# Replacements in a minibinder against a YdaT domain protein

The target is a bacterial toxin YdaT domain-containing protein from Enterobacteriaceae.

Target sequence: MFAHQSVSRKTDCDISHEDIRCAVRGWAASEGGQEAVAIMIVNAWKAHGSAGLKLPDDTARQKQKIFRWLDGDSPRYREYIRILTPAILDVLPVEFRNRVIAPDLKMLLVTTGMKETSEAIQAVAMDAPEHQKLKEISEGIISMFRLDPSLISPLMDMVTMTLGIV

Starting binder sequence: MEEREERRRRAREILLRIEEKEQEYEEAIQDAYLYKNYDGDGGEKLDELIQEYLRDMVEAFKAIFELLR

Co-folded model of the target and the binder:
């Protein structure tokens, strides 16, 4: 009896075959070639329980198959890559993983919000000119509101304080 | 002017401590985002971390504004 890895995916629905291909090929080109990348993918797939595929023991043949499936356009090759996708995501460096997962609007807003809040903190800490402080503080407040509109009350209080600084 | 400089120095101390926390949040949030599909929680950990981050930043901004008034 095989151990089955149950995968529940409420938000993992739009990863395209073409995006996986581009990310894995970019990774292989930047960091050690297709065989090294294939070894890491296969090791991660084995850690997930080796379900749904038959891969050869030989690493050169593993590389050949994986990259043939990536480059192919058939429904069968797309299904093989879909089965491998959890393992691929485990080992993709963050730079390339971000290319595969279409930017979650929430993650884009988080990244932007951290930048805007850091800039607001810097403007206040360095006692920047008043118009620059107002701008940076306002952008920081807006970025927090975009992330979570339920913060409307404390954010409106901060808007009132910002107007008093000006 | 001496009181104003002291308030800004204290605000700077608070802001530097928050910047250190922000790096810790950035790392934790990125990790939660990368593993949201494998943890079986559908992104609940990620959402919790984002909410904690936002609360901390709102309180930090409030504290700084009170010092600068």

All structures here, and all verdicts on whether a replacement strengthens, weakens or preserves binding, are computed rather than measured.

## F61Y

Q: The starting binder has no reliably modelled position on the target, so its contacts are unknown. What happens when Phe61, in its second helix, becomes tyrosine?

A: Predicted binding is reduced, and the placement stays uncertain. Tyrosine adds only a hydroxyl, so polarity may be unwelcome here. The starting binder remains the parent sequence.

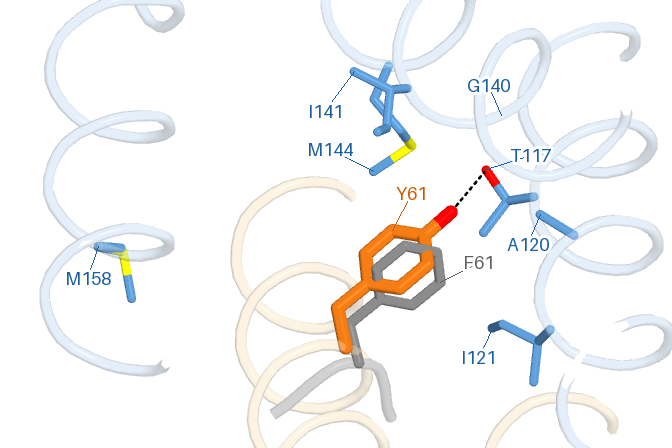
F61Y near target Ala120, Ile121 and Met158, with the old side chain gray, the new one orange and target residues blue. These views use one predicted model apiece and draw its polar contacts as dashes; some don't hold up in repeat predictions, and the text doesn't count them.

## F61I

Q: How does the binder fare with isoleucine in place of Phe61?

A: Computed binding goes down, again without a settled position. Isoleucine is nonpolar too, which suggests that the ring's size or shape also matters.

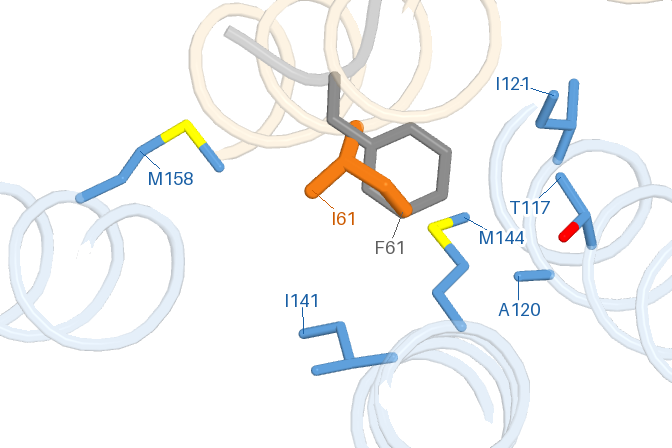
F61I with target Ala120, Ile121, Met144 and Met158.

## F61H

Q: What does histidine, a smaller and more polar ring, do at binder Phe61?

A: This design is a poorer predicted binder, with no dependable contacts. Being aromatic is apparently not enough.

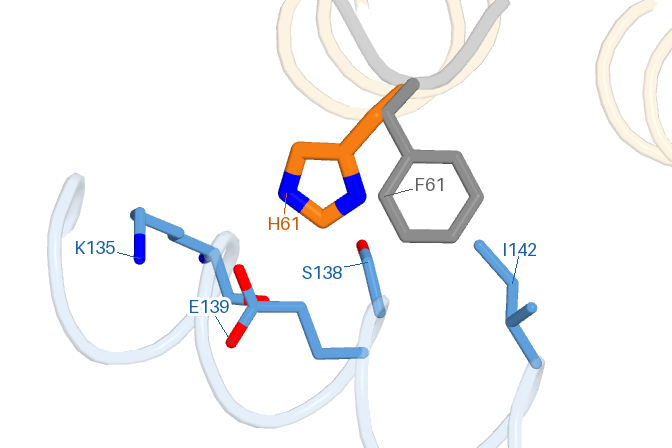
F61H, with the old binder overlaid on the new pose, near target Ser138, Glu139 and Ile142.

## I50Y

Q: Binder Ile50, in the second helix, has no established partner. What follows from making it tyrosine?

A: The design scores below the parent sequence in predicted binding. The larger ring may fit badly, but the placement is too doubtful to tell.

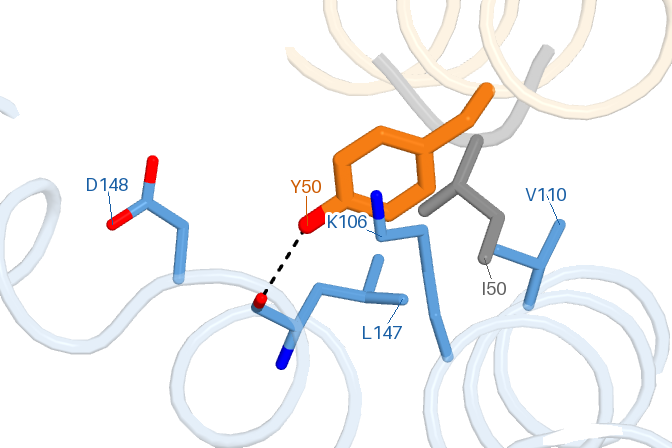
I50Y with target Lys106, Val110 and Leu147.

## L54I

Q: One turn along, what is the effect of exchanging binder Leu54 for its isomer, isoleucine?

A: Predicted binding is essentially unchanged, and the docking remains unresolved. Similar size and hydrophobicity probably account for this. Leucine stays.

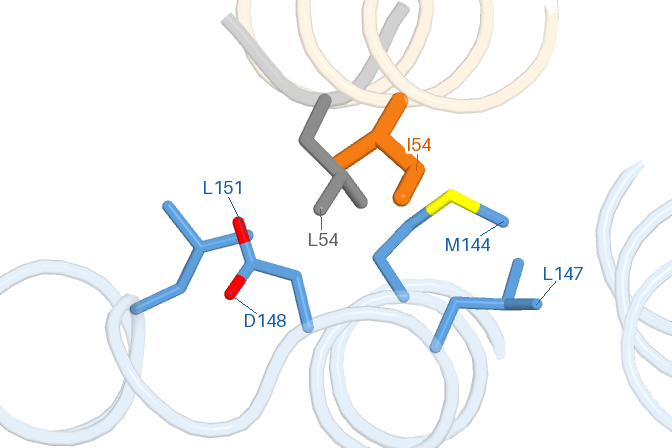
L54I with target Met144, Leu147 and Leu151.

## V58D

Q: What if Val58, also in the binder's second helix and without known contacts, becomes aspartate?

A: Computed binding drops, and no clear interface emerges. Aspartate is costly to bury and a weak helix former; either could be responsible.

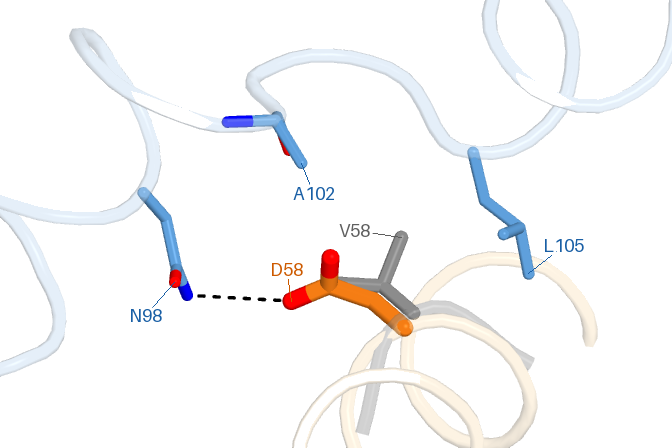
V58D, with the old binder overlaid on the new pose, near target Asn98, Ala102 and Leu105.

## L46Y

Q: Binder Leu46 lies early in the second helix, its partners unknown. How does tyrosine compare?

A: It makes a poorer predicted binder. The complex is still uncertain, so no contact explains the loss.

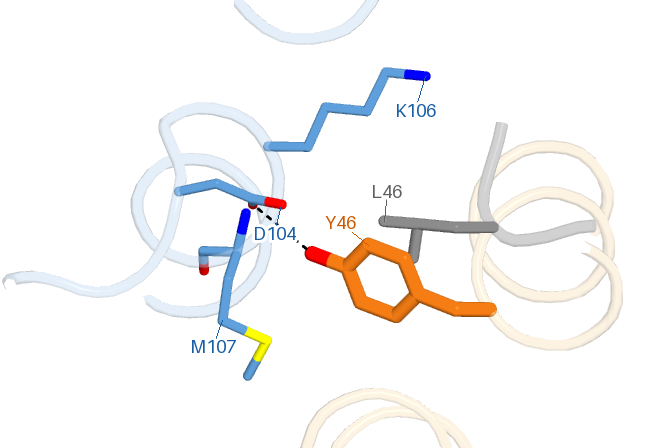
L46Y with target Asp104, Lys106 and Met107.

## F65A

Q: What comes of trimming Phe65, near the far end of that binder helix, to alanine?

A: Predicted binding is reduced. Neither design docks convincingly, but losing the ring plausibly removes useful nonpolar surface.

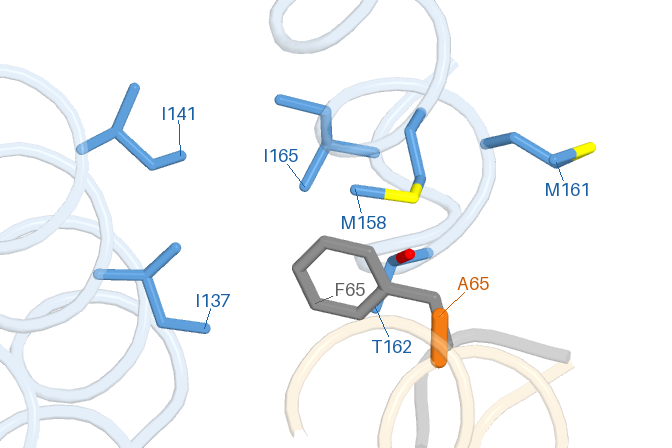
F65A with target Ile137, Met161 and Ile165.

## R8S

Q: In the binder's first helix, Arg8 has no assignable contact. What does serine do there?

A: Computed binding stays about level, with the placement still undecided. The charge seems to matter little at this stage, and arginine is retained.

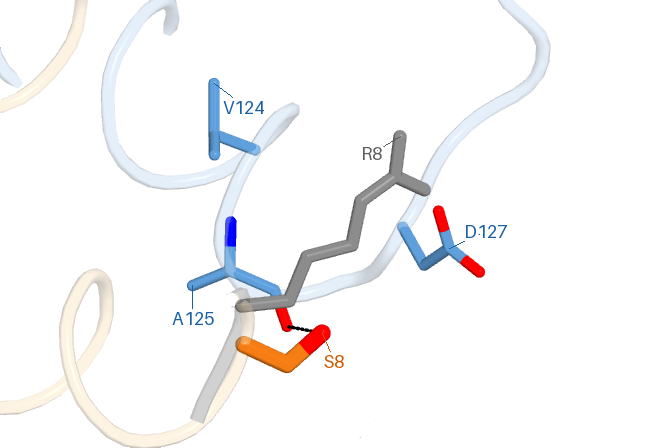
R8S, with the old binder overlaid on the new pose, near target Val124, Ala125 and Asp127.

## F61E

Q: Back at binder Phe61, what is the result with glutamate?

A: The design scores below the parent sequence in predicted binding and has no trustworthy position. Taken together, the results with tyrosine, isoleucine, histidine and glutamate suggest that this site prefers a large, wholly nonpolar ring.

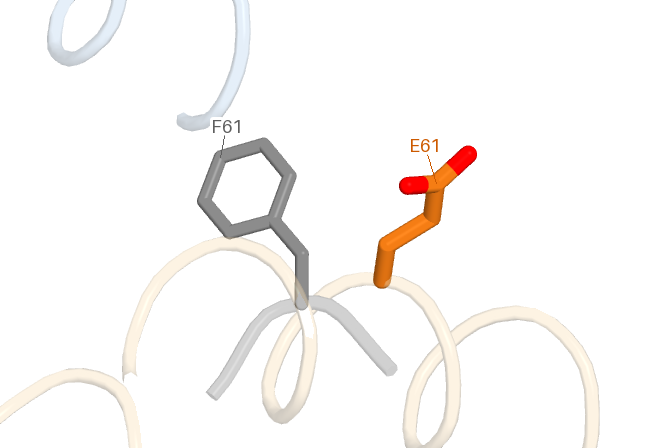
F61E, with the old binder overlaid on the new pose and no target residue close enough to draw.

## K36V

Q: Binder Lys36 sits late in the first helix, with no known partner. What happens when it becomes valine?

A: Predicted binding is improved, and the binder now takes up a defined position, with Val36 against target Pro103. A compact nonpolar group probably suits the proline ring better than a flexible, charged one. This design becomes the parent sequence.

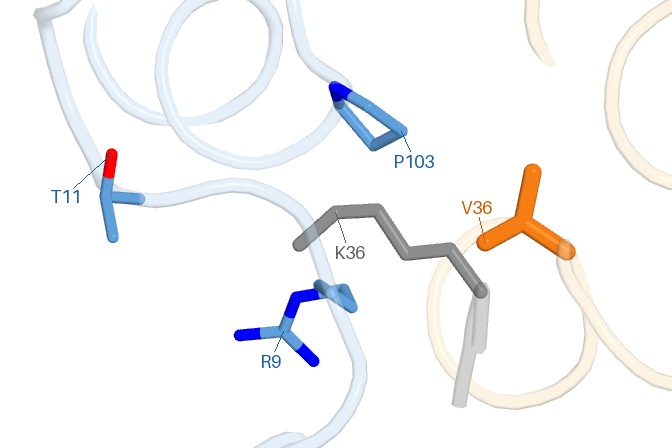
K36V with target Arg9, Thr11 and Pro103.

## A11V/E19T

Q: In the binder's first helix, Ala11 rests on target Ala125, while Glu19 has no lasting target contact. How do valine and threonine, respectively, perform together?

A: Computed binding goes down sharply, and the defined placement is lost. Both new residues branch close to the backbone, which can destabilize a helix, and valine may crowd target Ala125. Neither can be blamed alone, and both are discarded.

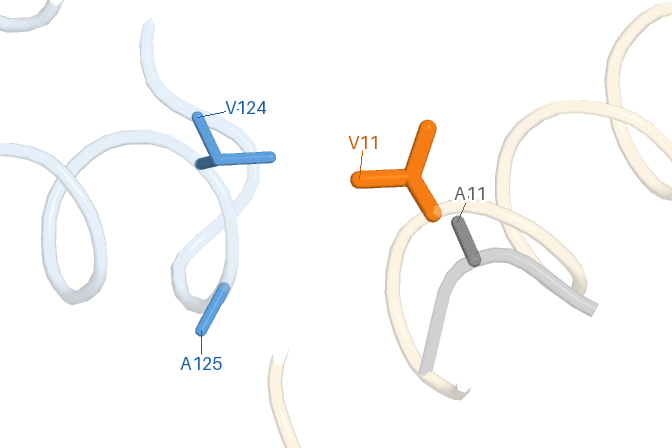
A11V with target Val124 and Ala125.

## N37R/K62R

Q: Binder Asn37, in the first helix, grazes target Arg9, and binder Lys62, in the second, has no consistent partner. What if both become arginine?

A: The design is a better predicted binder and takes over as the parent sequence. Arg37 just reaches target Asp104, and Arg62 lies against target Met158. Elsewhere, binder Ile50 meets target Lys106, binder Phe65 meets target Ile141, and binder Tyr53 hydrogen-bonds to the backbone of target Met114. Arginine's reach and charge may help at either site, but the credit cannot be divided.

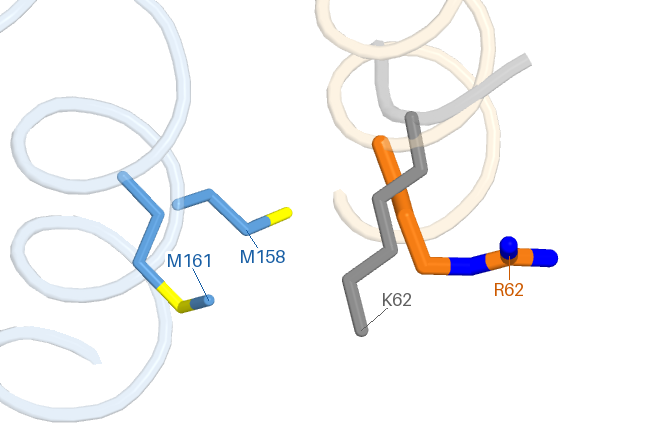
K62R with target Met158 and Met161.

## Y53W

Q: Tyr53, in the binder's second helix, leans on target Met114 and hydrogen-bonds to its backbone and to target Thr117. What does tryptophan do in its place?

A: Computed binding goes up, and the replacement is carried forward. Trp53 covers target Gly113 and Met114 without those hydrogen bonds. Binder Met57 gains contact with target Thr117, while binder Glu22 loses its hydrogen bond to that threonine and binder Ile50 leaves target Lys106. Glycine has no side chain, so it likely offers room for the broad ring, whose packing may outweigh the losses.

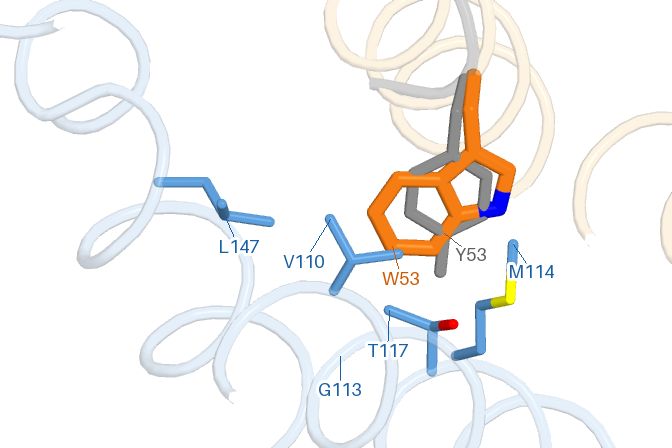
Y53W with target Gly113, Met114 and Thr117.

## Q51D

Q: Binder Gln51, in the second helix, only brushes target Val94 and Asp148. How does aspartate fare?

A: Predicted binding is reduced, so glutamine stays. Asp51 puts a negative charge close to target Asp148, and repulsion is the likely cause. Binder Tyr33 and Asp47 also stop packing against target Asp104 and Asn98, respectively, although binder Ile50 regains target Lys106 and binder Trp53 reaches target Leu147.

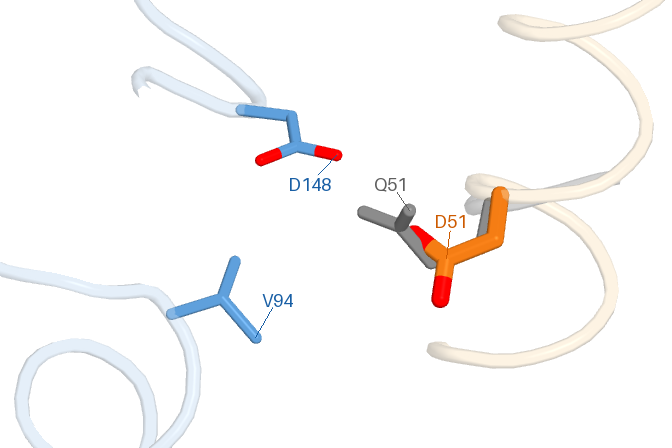
Q51D with target Val94 and Asp148.

## E26Q

Q: Glu26, in the binder's first helix, lies against target Met114. What follows when glutamine removes its charge?

A: Predicted binding is about the same, and the parent sequence stands. Gln26 touches the same methionine, so the contact probably depends on side-chain shape more than on charge.

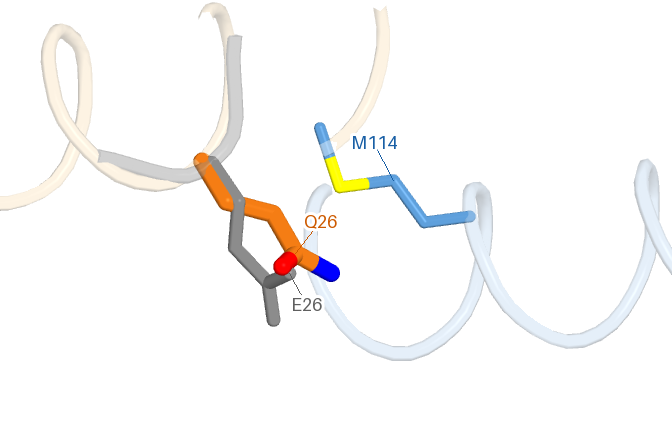
E26Q with target Met114.

## I64A

Q: Binder Ile64, late in the second helix, contacts target Ile121 and Val124. What is the effect of shortening it to alanine?

A: The design scores above the parent sequence in predicted binding and is kept. Ala64 makes no persistent target contact, but the first helix changes partners. Binder Leu15 gains target Val124 and Ala125, and binder Glu19 hydrogen-bonds to target Ser118. Meanwhile, binder Arg4 loses its salt bridge to target Asp127, binder Arg8 stops packing on that aspartate, and binder Ala11 leaves target Val124. The smaller residue, which also favors helices, may let the first helix settle more snugly.

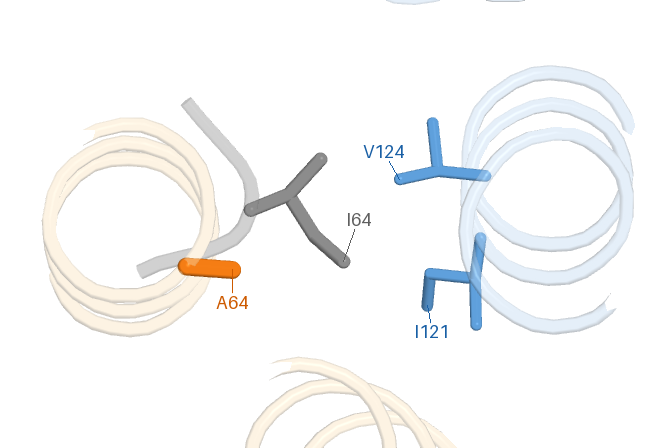
I64A with target Ile121 and Val124.

## K36V/N37R/Y53W/K62R/I64A

The best design carries these five replacements. It is a far better predicted binder than the starting sequence, and its interface is modelled with confidence.

Final binder sequence: MEEREERRRRAREILLRIEEKEQEYEEAIQDAYLYVRYDGDGGEKLDELIQEWLRDMVEAFRAAFELLR

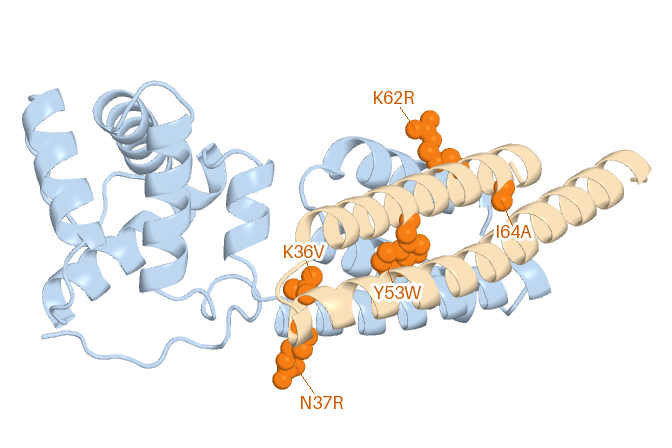
The final complex, with the target pale blue, the binder pale orange and the side chains that differ from the start as orange spheres.

## What this target wants from a binder

The predictions favor two helices laying nonpolar side chains along the target's hydrophobic helical surface. On the binder's second helix, Trp53 supplies a broad ring over target Val110, Gly113, Met114 and Leu147. Binder Phe61 fits against target Ala120, Ile121 and Met158, and binder Phe65 against target Val124, Ile137, Met161 and Ile165. The binder's Leu46, Ile50, Leu54, Met57, Val58 and Leu68 complete this strip. On its first helix, Leu15 and Ile18 meet target Ile121, Ile29 and Tyr33 meet target Met107, and compact Val36 meets target Pro103.

Complementary charges border the modelled interface: binder Arg8, Arg37 and Arg62 pair with target Asp127, Asp104 and Asp157, respectively, and binder Asp47 with target Lys106. Binder Glu19 hydrogen-bonds to target Ser118 and Gln122, and binder Glu22 to target Thr117.

The predictions also prefer alanine to isoleucine at binder position 64 and accept glutamate or glutamine at 26. They disfavor aspartate at 51, beside target Asp148, and the A11V/E19T pair. Less certainly, because no placement was yet established, they argue against replacing Phe61, shrinking Phe65, putting aspartate at 58 or putting tyrosine at 46 or 50.